Designing a minibinder against MraZ

The binding site on the bacterial transcriptional regulator MraZ mixes oily and aromatic side chains with serines and charges of both signs. A binder has to cover the nonpolar surface while giving partners to the polar groups it takes out of water. The starting design is a minibinder of 64 residues arranged in two helices.

Target sequence: MFMGEYLHTIDGKGRLIVPARFREALGERFIATKGLDHCLFVYPLDEWKVLEEKLRALPFTQPEARAFVRFFFSGATECELDKQGRILLPANLREYAQLDKDAVLVGVSSRVEIWSQALWADYSRQAEDAYASAAESLVNLGI

Starting binder sequence: SSDEEFARRIIARMQSTLSEVYRFVRRLLRRGDEDSRKVARVAAEIATRYVEDLRLALIARLAQ

The predicted pose of the binder on its target:
């Protein structure tokens, strides 16, 4: 179970410290991908496999199924901790989450989320903007 | 307070997700075919898991 908020900085190569409290539950390998509301979701492998199995069971002849699979898998990156407890965040994920320097890692029960500090601080406005963006994304995905 | 801000953020995310999932599921169910219903079921399962994680995070924060 992941809990707490941790502020860290992303270095010039795109590396971010993972809080020590998260490392055991994440394991040696885990998945970072696009999250809702312009954050990143970070899953332990066993949690990722549950989502992956559900998505694989979708009827791929449906455009909505293909759009879900494309959204979740196209940005998905297997991550490993380096010796200093850091992960490398690929540029495409940093761009999606608007990550520059200051990031907040938030424990949300079964996953970790990585947010821009600015977006996390102003979430109420961001949540309203994400309403419009998420609704458009769902509509565009096969409606 | 910081707990109030956290709770507001979490509750807003839960409400947004449930509203969007409802509209998405309704649109798919209106198609009436079995494949659309299967997509709607999986979307609801993913959204339910997402909302449950938010609920647990809120409970954990307030139990401190």
């Amino acid at each position: 179970m992941f809990m707490g908020e941790y502020l860290h900085t992303i270095d010039g190569k795109g590396r971010l410290i993972v809080p020590a409290r998260f490392r055991e539950a994440l394991g040696e390998r885990f998945i970072a991908t696009k999250g809702l509301d312009h954050c990143l979701f970070v899953y332990p492998l066993d949690e990722w496999k549950v989502l992956e199995e559900k998505l694989r069971a979708l009827p791929f002849t449906q455009p909505e199924a293909r759009a879900f699979v494309r959204f979740f898998f196209s940005g998905a990156t297997e991550c490993e901790l380096d010796k200093q407890g850091r992960i490398l965040l690929p540029a495409n994920l940093r761009e999606y989450a608007q990550l520059d320097k200051d990031a907040v890692l938030v424990g949300v029960s079964s996953r970790v989320e990585i947010w821009s500090q600015a977006l996390w601080a102003d979430y109420s406005r961001q949540a309203e903007d994400a309403y419009a963006s998420a609704a458009e994304s769902l509509v565009n995905l096969g409606i | 307070s910081s707990d109030e801000e956290f709770a507001r953020r979490i509750i807003a995310r839960m409400q947004s997700t449930l509203s969007e999932v409802y509209r998405f599921v309704r649109r798919l169910l209106r198609r009436g075919d079995e494949d659309s219903r299967k997509v709607a079921r999986v979307a609801a399962e993913i959204a339910t898991r997402y909302v449950e994680d938010l609920r647990l995070a809120l409970i954990a924060r307030l139990a401190q």

All structures and binding outcomes here are computed, not measured. Each mutant is built from and compared with the reference, the best design so far, and every change is in the binder.

Classify the joint effect of F to K at position 6 and V to N at position 39 on predicted affinity: enhancing, neutral or detrimental? Strongly detrimental. In the reference, binder F6 rests against target E5 and W120, and binder V39 against target L58, P59 and Q62. The mutant cannot be placed reliably. Lost nonpolar contact is a plausible cause, but this pair cannot apportion the blame.

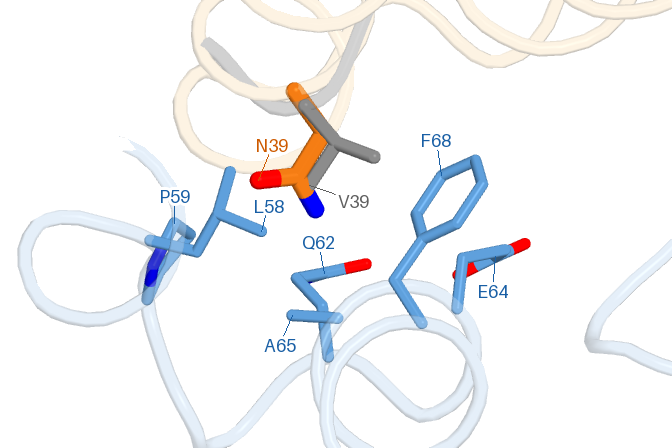
V to N at position 39, overlaid on the reference pose, with the old side chain gray, the new one orange and target residues including L58, P59 and Q62 blue. The close-ups each come from a single predicted structure, whose polar contacts are dashed; the discussion ignores those that don't recur across predictions.

What's the likely effect of D to L at position 53? A large predicted loss in binding. Binder D53, in the second helix, hydrogen-bonds to target S109 and S110 and forms a salt bridge with target R111. Leucine can do neither, which may explain why no dependable binding mode emerges.

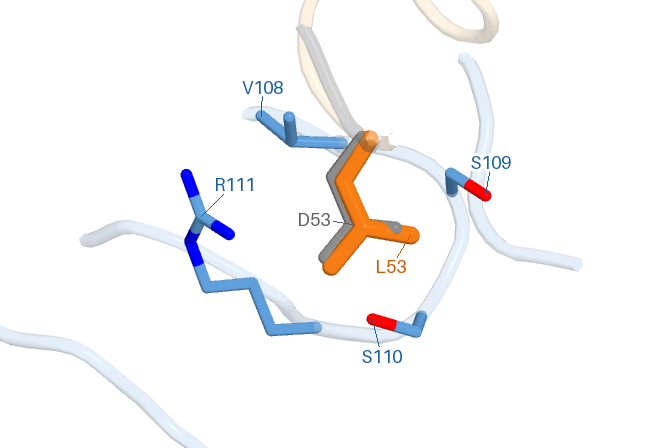
D to L at position 53, overlaid on the reference pose, with target S109, S110 and R111.

True or false: relative to the reference, R to K at position 31 would favor binding? False; predicted binding is essentially unaffected. At the end of the first helix, either positive side chain pairs with target E64.

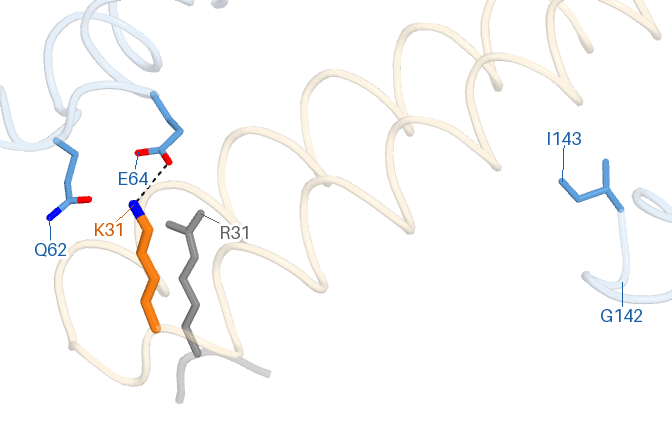
R to K at position 31, with target Q62 and E64.

Are R to F at position 9 and D to S at position 33 together enhancing, neutral or detrimental? Predicted to be neutral. Binder F9 gives up arginine's hydrogen bonds to the backbone of target W120 and A121, but lies against target W115, W120 and Y123, perhaps an even trade. Loop position 33 only grazes target Q62 either way.

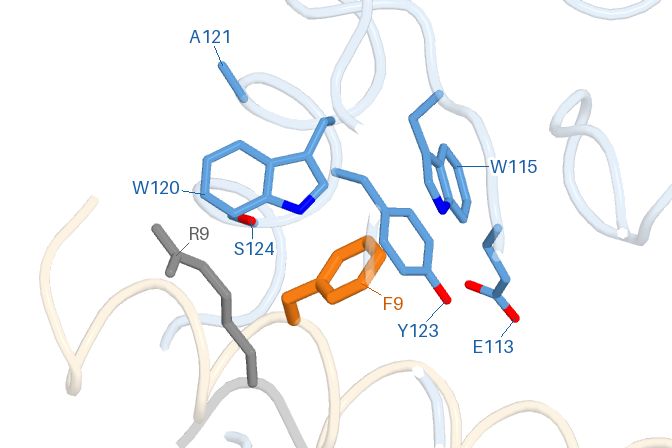
R to F at position 9, with target W115, W120 and Y123.

What's the likely effect of V to K at position 39? Binding is expected to fall sharply. The second helix loses the compact valine that nestles against target L58, P59 and Q62, and the mutant's placement is uncertain. Both mutants with a polar residue here fare badly, suggesting a need for nonpolar character.

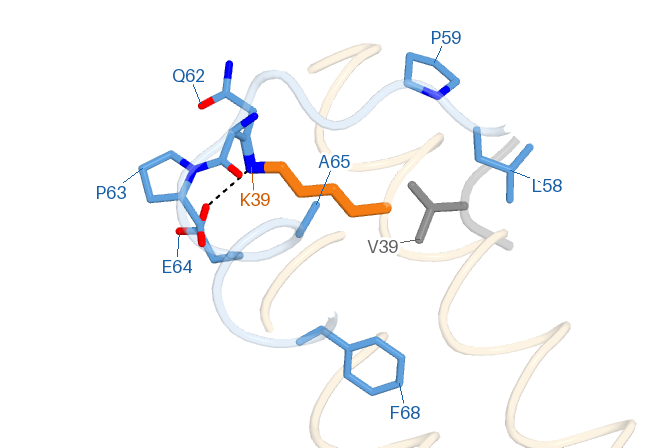
V to K at position 39, with target L58, P59 and Q62.

True or false: R to Q at position 9 would favor binding? True, as modelled, and this mutant becomes the reference. Glutamine keeps the hydrogen bond to the target W120 backbone and the contacts with W120 and Y123, while binder S1 gains hydrogen bonds to target E5. A smaller, neutral hydrogen-bond donor may let the first helix settle better.

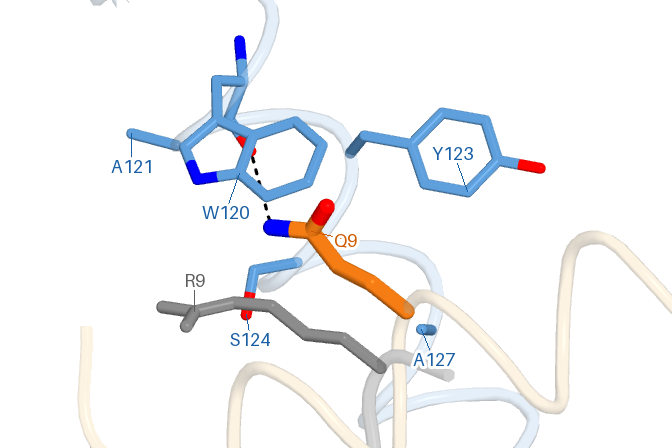
R to Q at position 9, with target W120, A121 and Y123.

Classify the effect of R to V at position 8 on computed affinity: enhancing, neutral or detrimental? Neutral. Valine loses the salt bridge to target E128 but still touches target E128 and Y131 and adds A127, which may compensate.

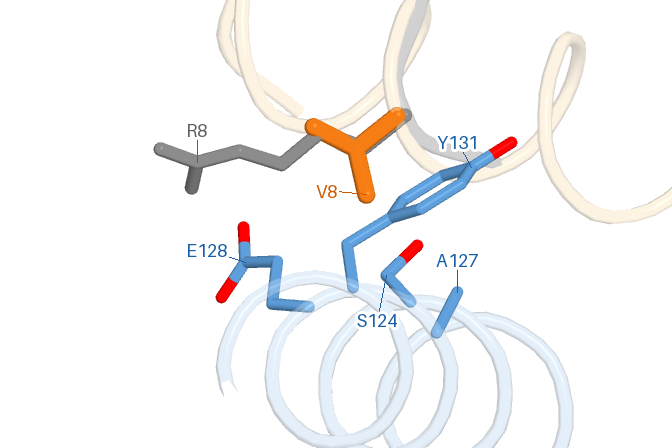
R to V at position 8, with target A127, E128 and Y131.

What's the likely effect of E to K at position 20 with Y to W at position 50? A predicted gain in binding, and both changes are carried forward. Binder E20 has no lasting partner, whereas K20 forms a salt bridge with target D37. Binder W50 keeps tyrosine's contacts with target L36 and F41, and its larger ring system also reaches F72 and hydrogen-bonds to Y43. Either change, or both, could be responsible.

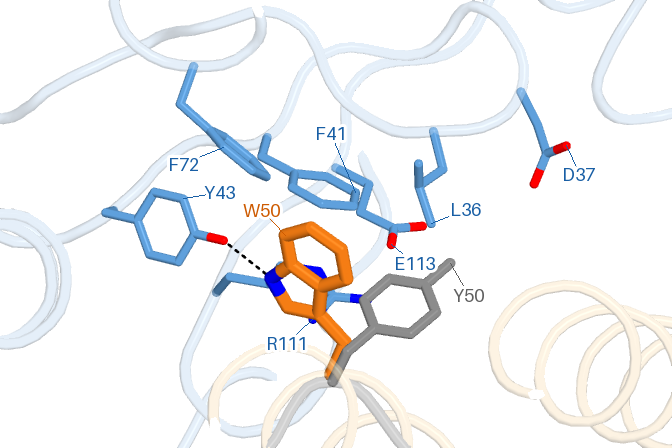
Y to W at position 50, with target L36, F41, Y43 and F72.

True or false: D to Y at position 53 would favor binding? False; it is predicted to disfavor binding greatly. Aspartate fits against the target stretch from V108 to R111, while the tyrosine mutant yields no trustworthy complex. The ring is probably too bulky, and its hydroxyl supplies no negative charge.

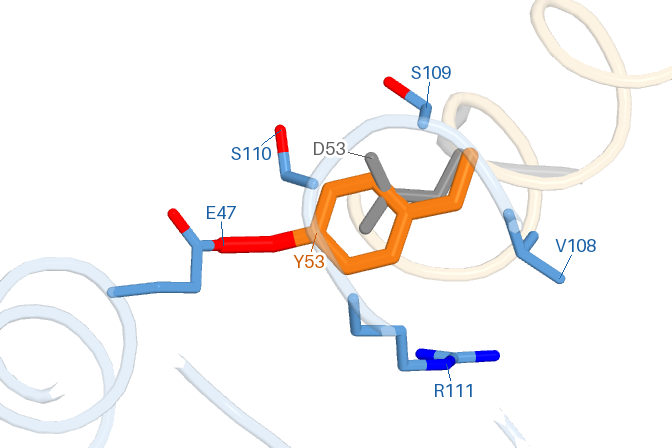
D to Y at position 53, with target V108, S109, S110 and R111.

Is D to S at position 53 enhancing, neutral or detrimental? Detrimental to predicted affinity, though less so than leucine or tyrosine. Serine keeps a hydrogen bond to target S110 but loses the bond to S109 and the salt bridge with R111. A small polar group seems to do only part of aspartate's job.

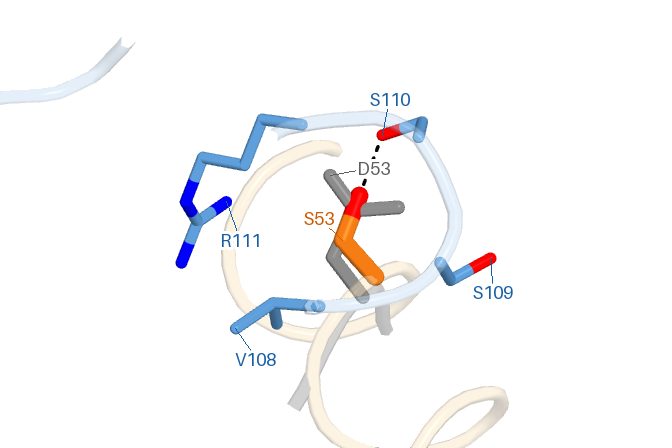
D to S at position 53, with target S109, S110 and R111.

What's the likely effect of M to R at position 14? A large loss in computed binding. The methionine, in the first helix, makes no consistent target contact. Arginine gains salt bridges with target D37 and E113 and a hydrogen bond to Y123, but approaches the target's positive R111. The binder shifts, and its S1 and R8 lose their bonds to target E5 and E128. Repulsion and displacement apparently outweigh the new pairings.

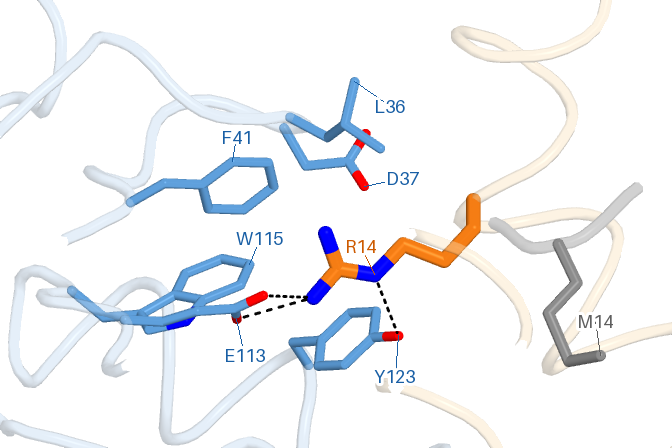
M to R at position 14, with the old binder overlaid on the new pose beside target D37, E113 and Y123.

True or false: R to H at position 13 would favor binding? True in the prediction, making this the new reference. Binder R13 pairs with target E113 but also sits near target R111. Histidine, usually uncharged, hydrogen-bonds to E113 and stays against target W115 and Y123, so it probably relieves repulsion while preserving the fit. Binder S16 also gains a hydrogen bond to target D37.

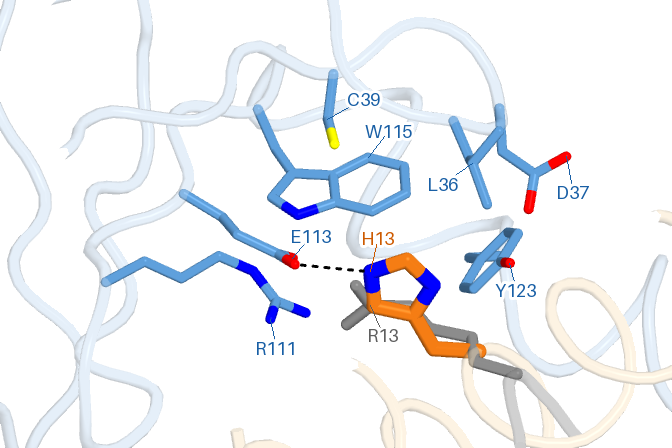
R to H at position 13, with target R111, E113, W115 and Y123.

Classify the effect of Y to D at position 22 on modelled affinity: enhancing, neutral or detrimental? Neutral. Neither residue at this first-helix position steadily engages the target, which likely explains the tolerance.

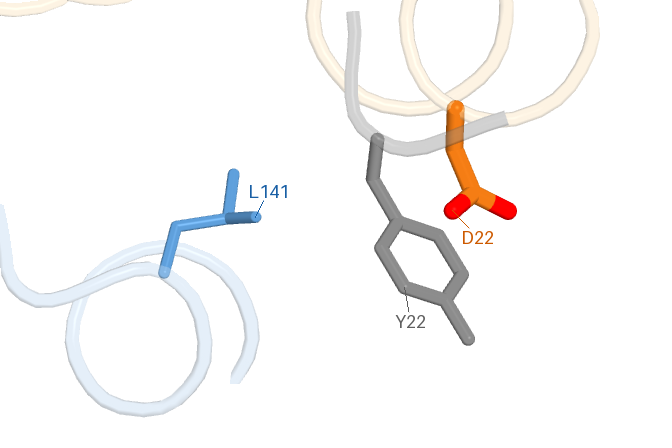
Y to D at position 22, with target L141.

What's the likely effect of K to Q at position 38? No real difference in binding is expected. This second-helix position swaps a hydrogen bond to the backbone of target A57 for contact with target P59.

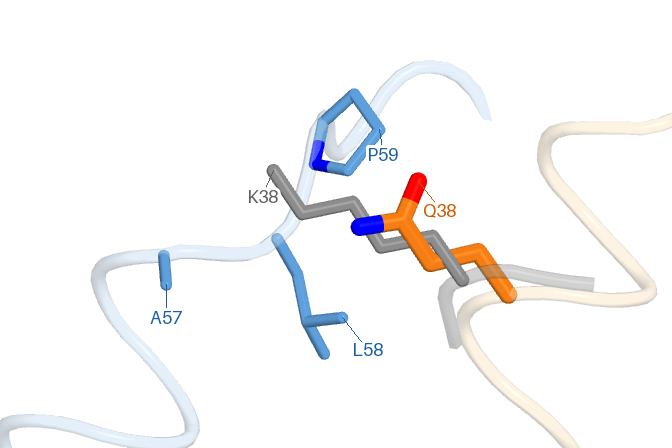
K to Q at position 38, with target A57, L58 and P59.

True or false: E to R at position 5 with A to S at position 63 would favor binding? False; computed binding stays about the same. Binder E5 only brushes target A121, whereas R5 forms a salt bridge with target E5. Binder S1 and K38 lose hydrogen bonds to the target, possibly cancelling that gain. Position 63 has no regular partner before or after.

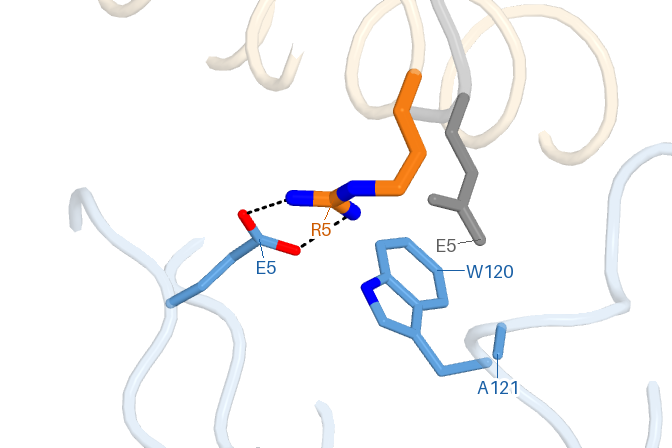
E to R at binder position 5, with target E5, W120 and A121.

Is L to Q at position 56 enhancing, neutral or detrimental? Neutral, by prediction. Leucine leans on target S109 and glutamine hydrogen-bonds to it, so either kind of contact appears to serve.

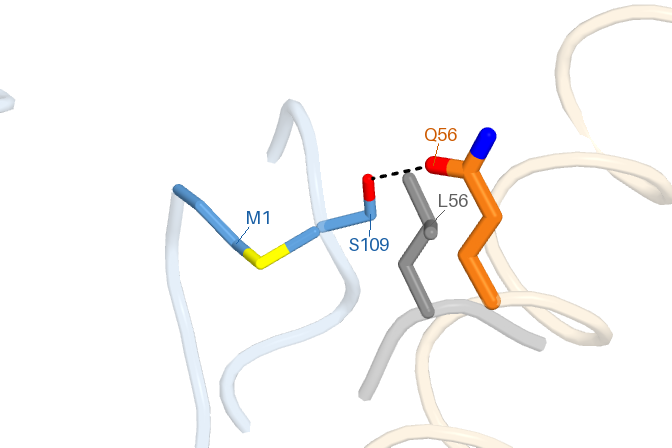
L to Q at position 56, with target M1 and S109.

What's the likely effect of K to R at position 38? Likely no real change in predicted binding. Arginine keeps lysine's charge and its hydrogen bond to the backbone of target A57.

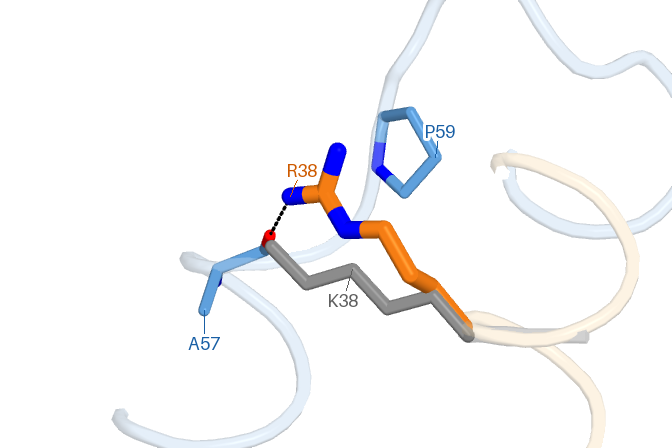
K to R at position 38, with target A57 and P59.

The best design overall carries R to Q at position 9, R to H at position 13, E to K at position 20 and Y to W at position 50. It is predicted to bind far better than the start, and its interface is modelled with confidence.

Final binder sequence: SSDEEFARQIIAHMQSTLSKVYRFVRRLLRRGDEDSRKVARVAAEIATRWVEDLRLALIARLAQ

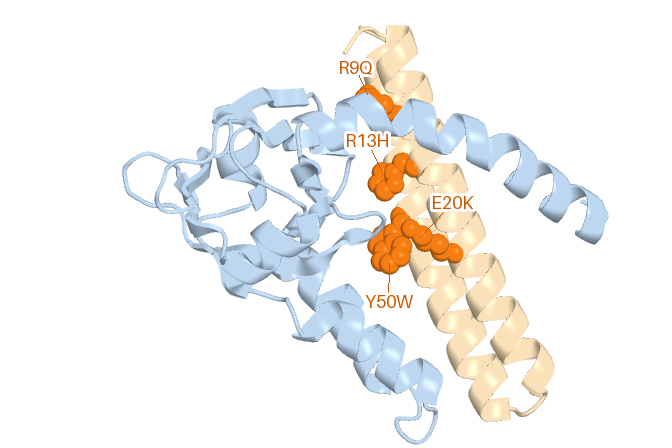
The whole final complex, with the target pale blue, the binder pale orange and side chains that differ from the start as orange spheres.

On the binder's second helix, the predictions favor aspartate at position 53, facing target S109, S110 and R111, and a compact nonpolar residue such as valine at 39, against target L58 and P59. On the first helix, they favor neutral hydrogen-bonding side chains: glutamine at 9 by target W120, and histidine at 13 by target E113. Tryptophan at 50, among target L36, F41, Y43 and F72, and lysine at 20, opposite target D37, are favored as a pair.

Binder positions 8, 22, 31, 38 and 56 tolerate the changes tried without benefiting. The predictions argue against replacing the aspartate at 53, putting lysine or probably other polar residues at 39, and bringing positive charge near target R111 from position 13 or 14, even when it offers a salt bridge.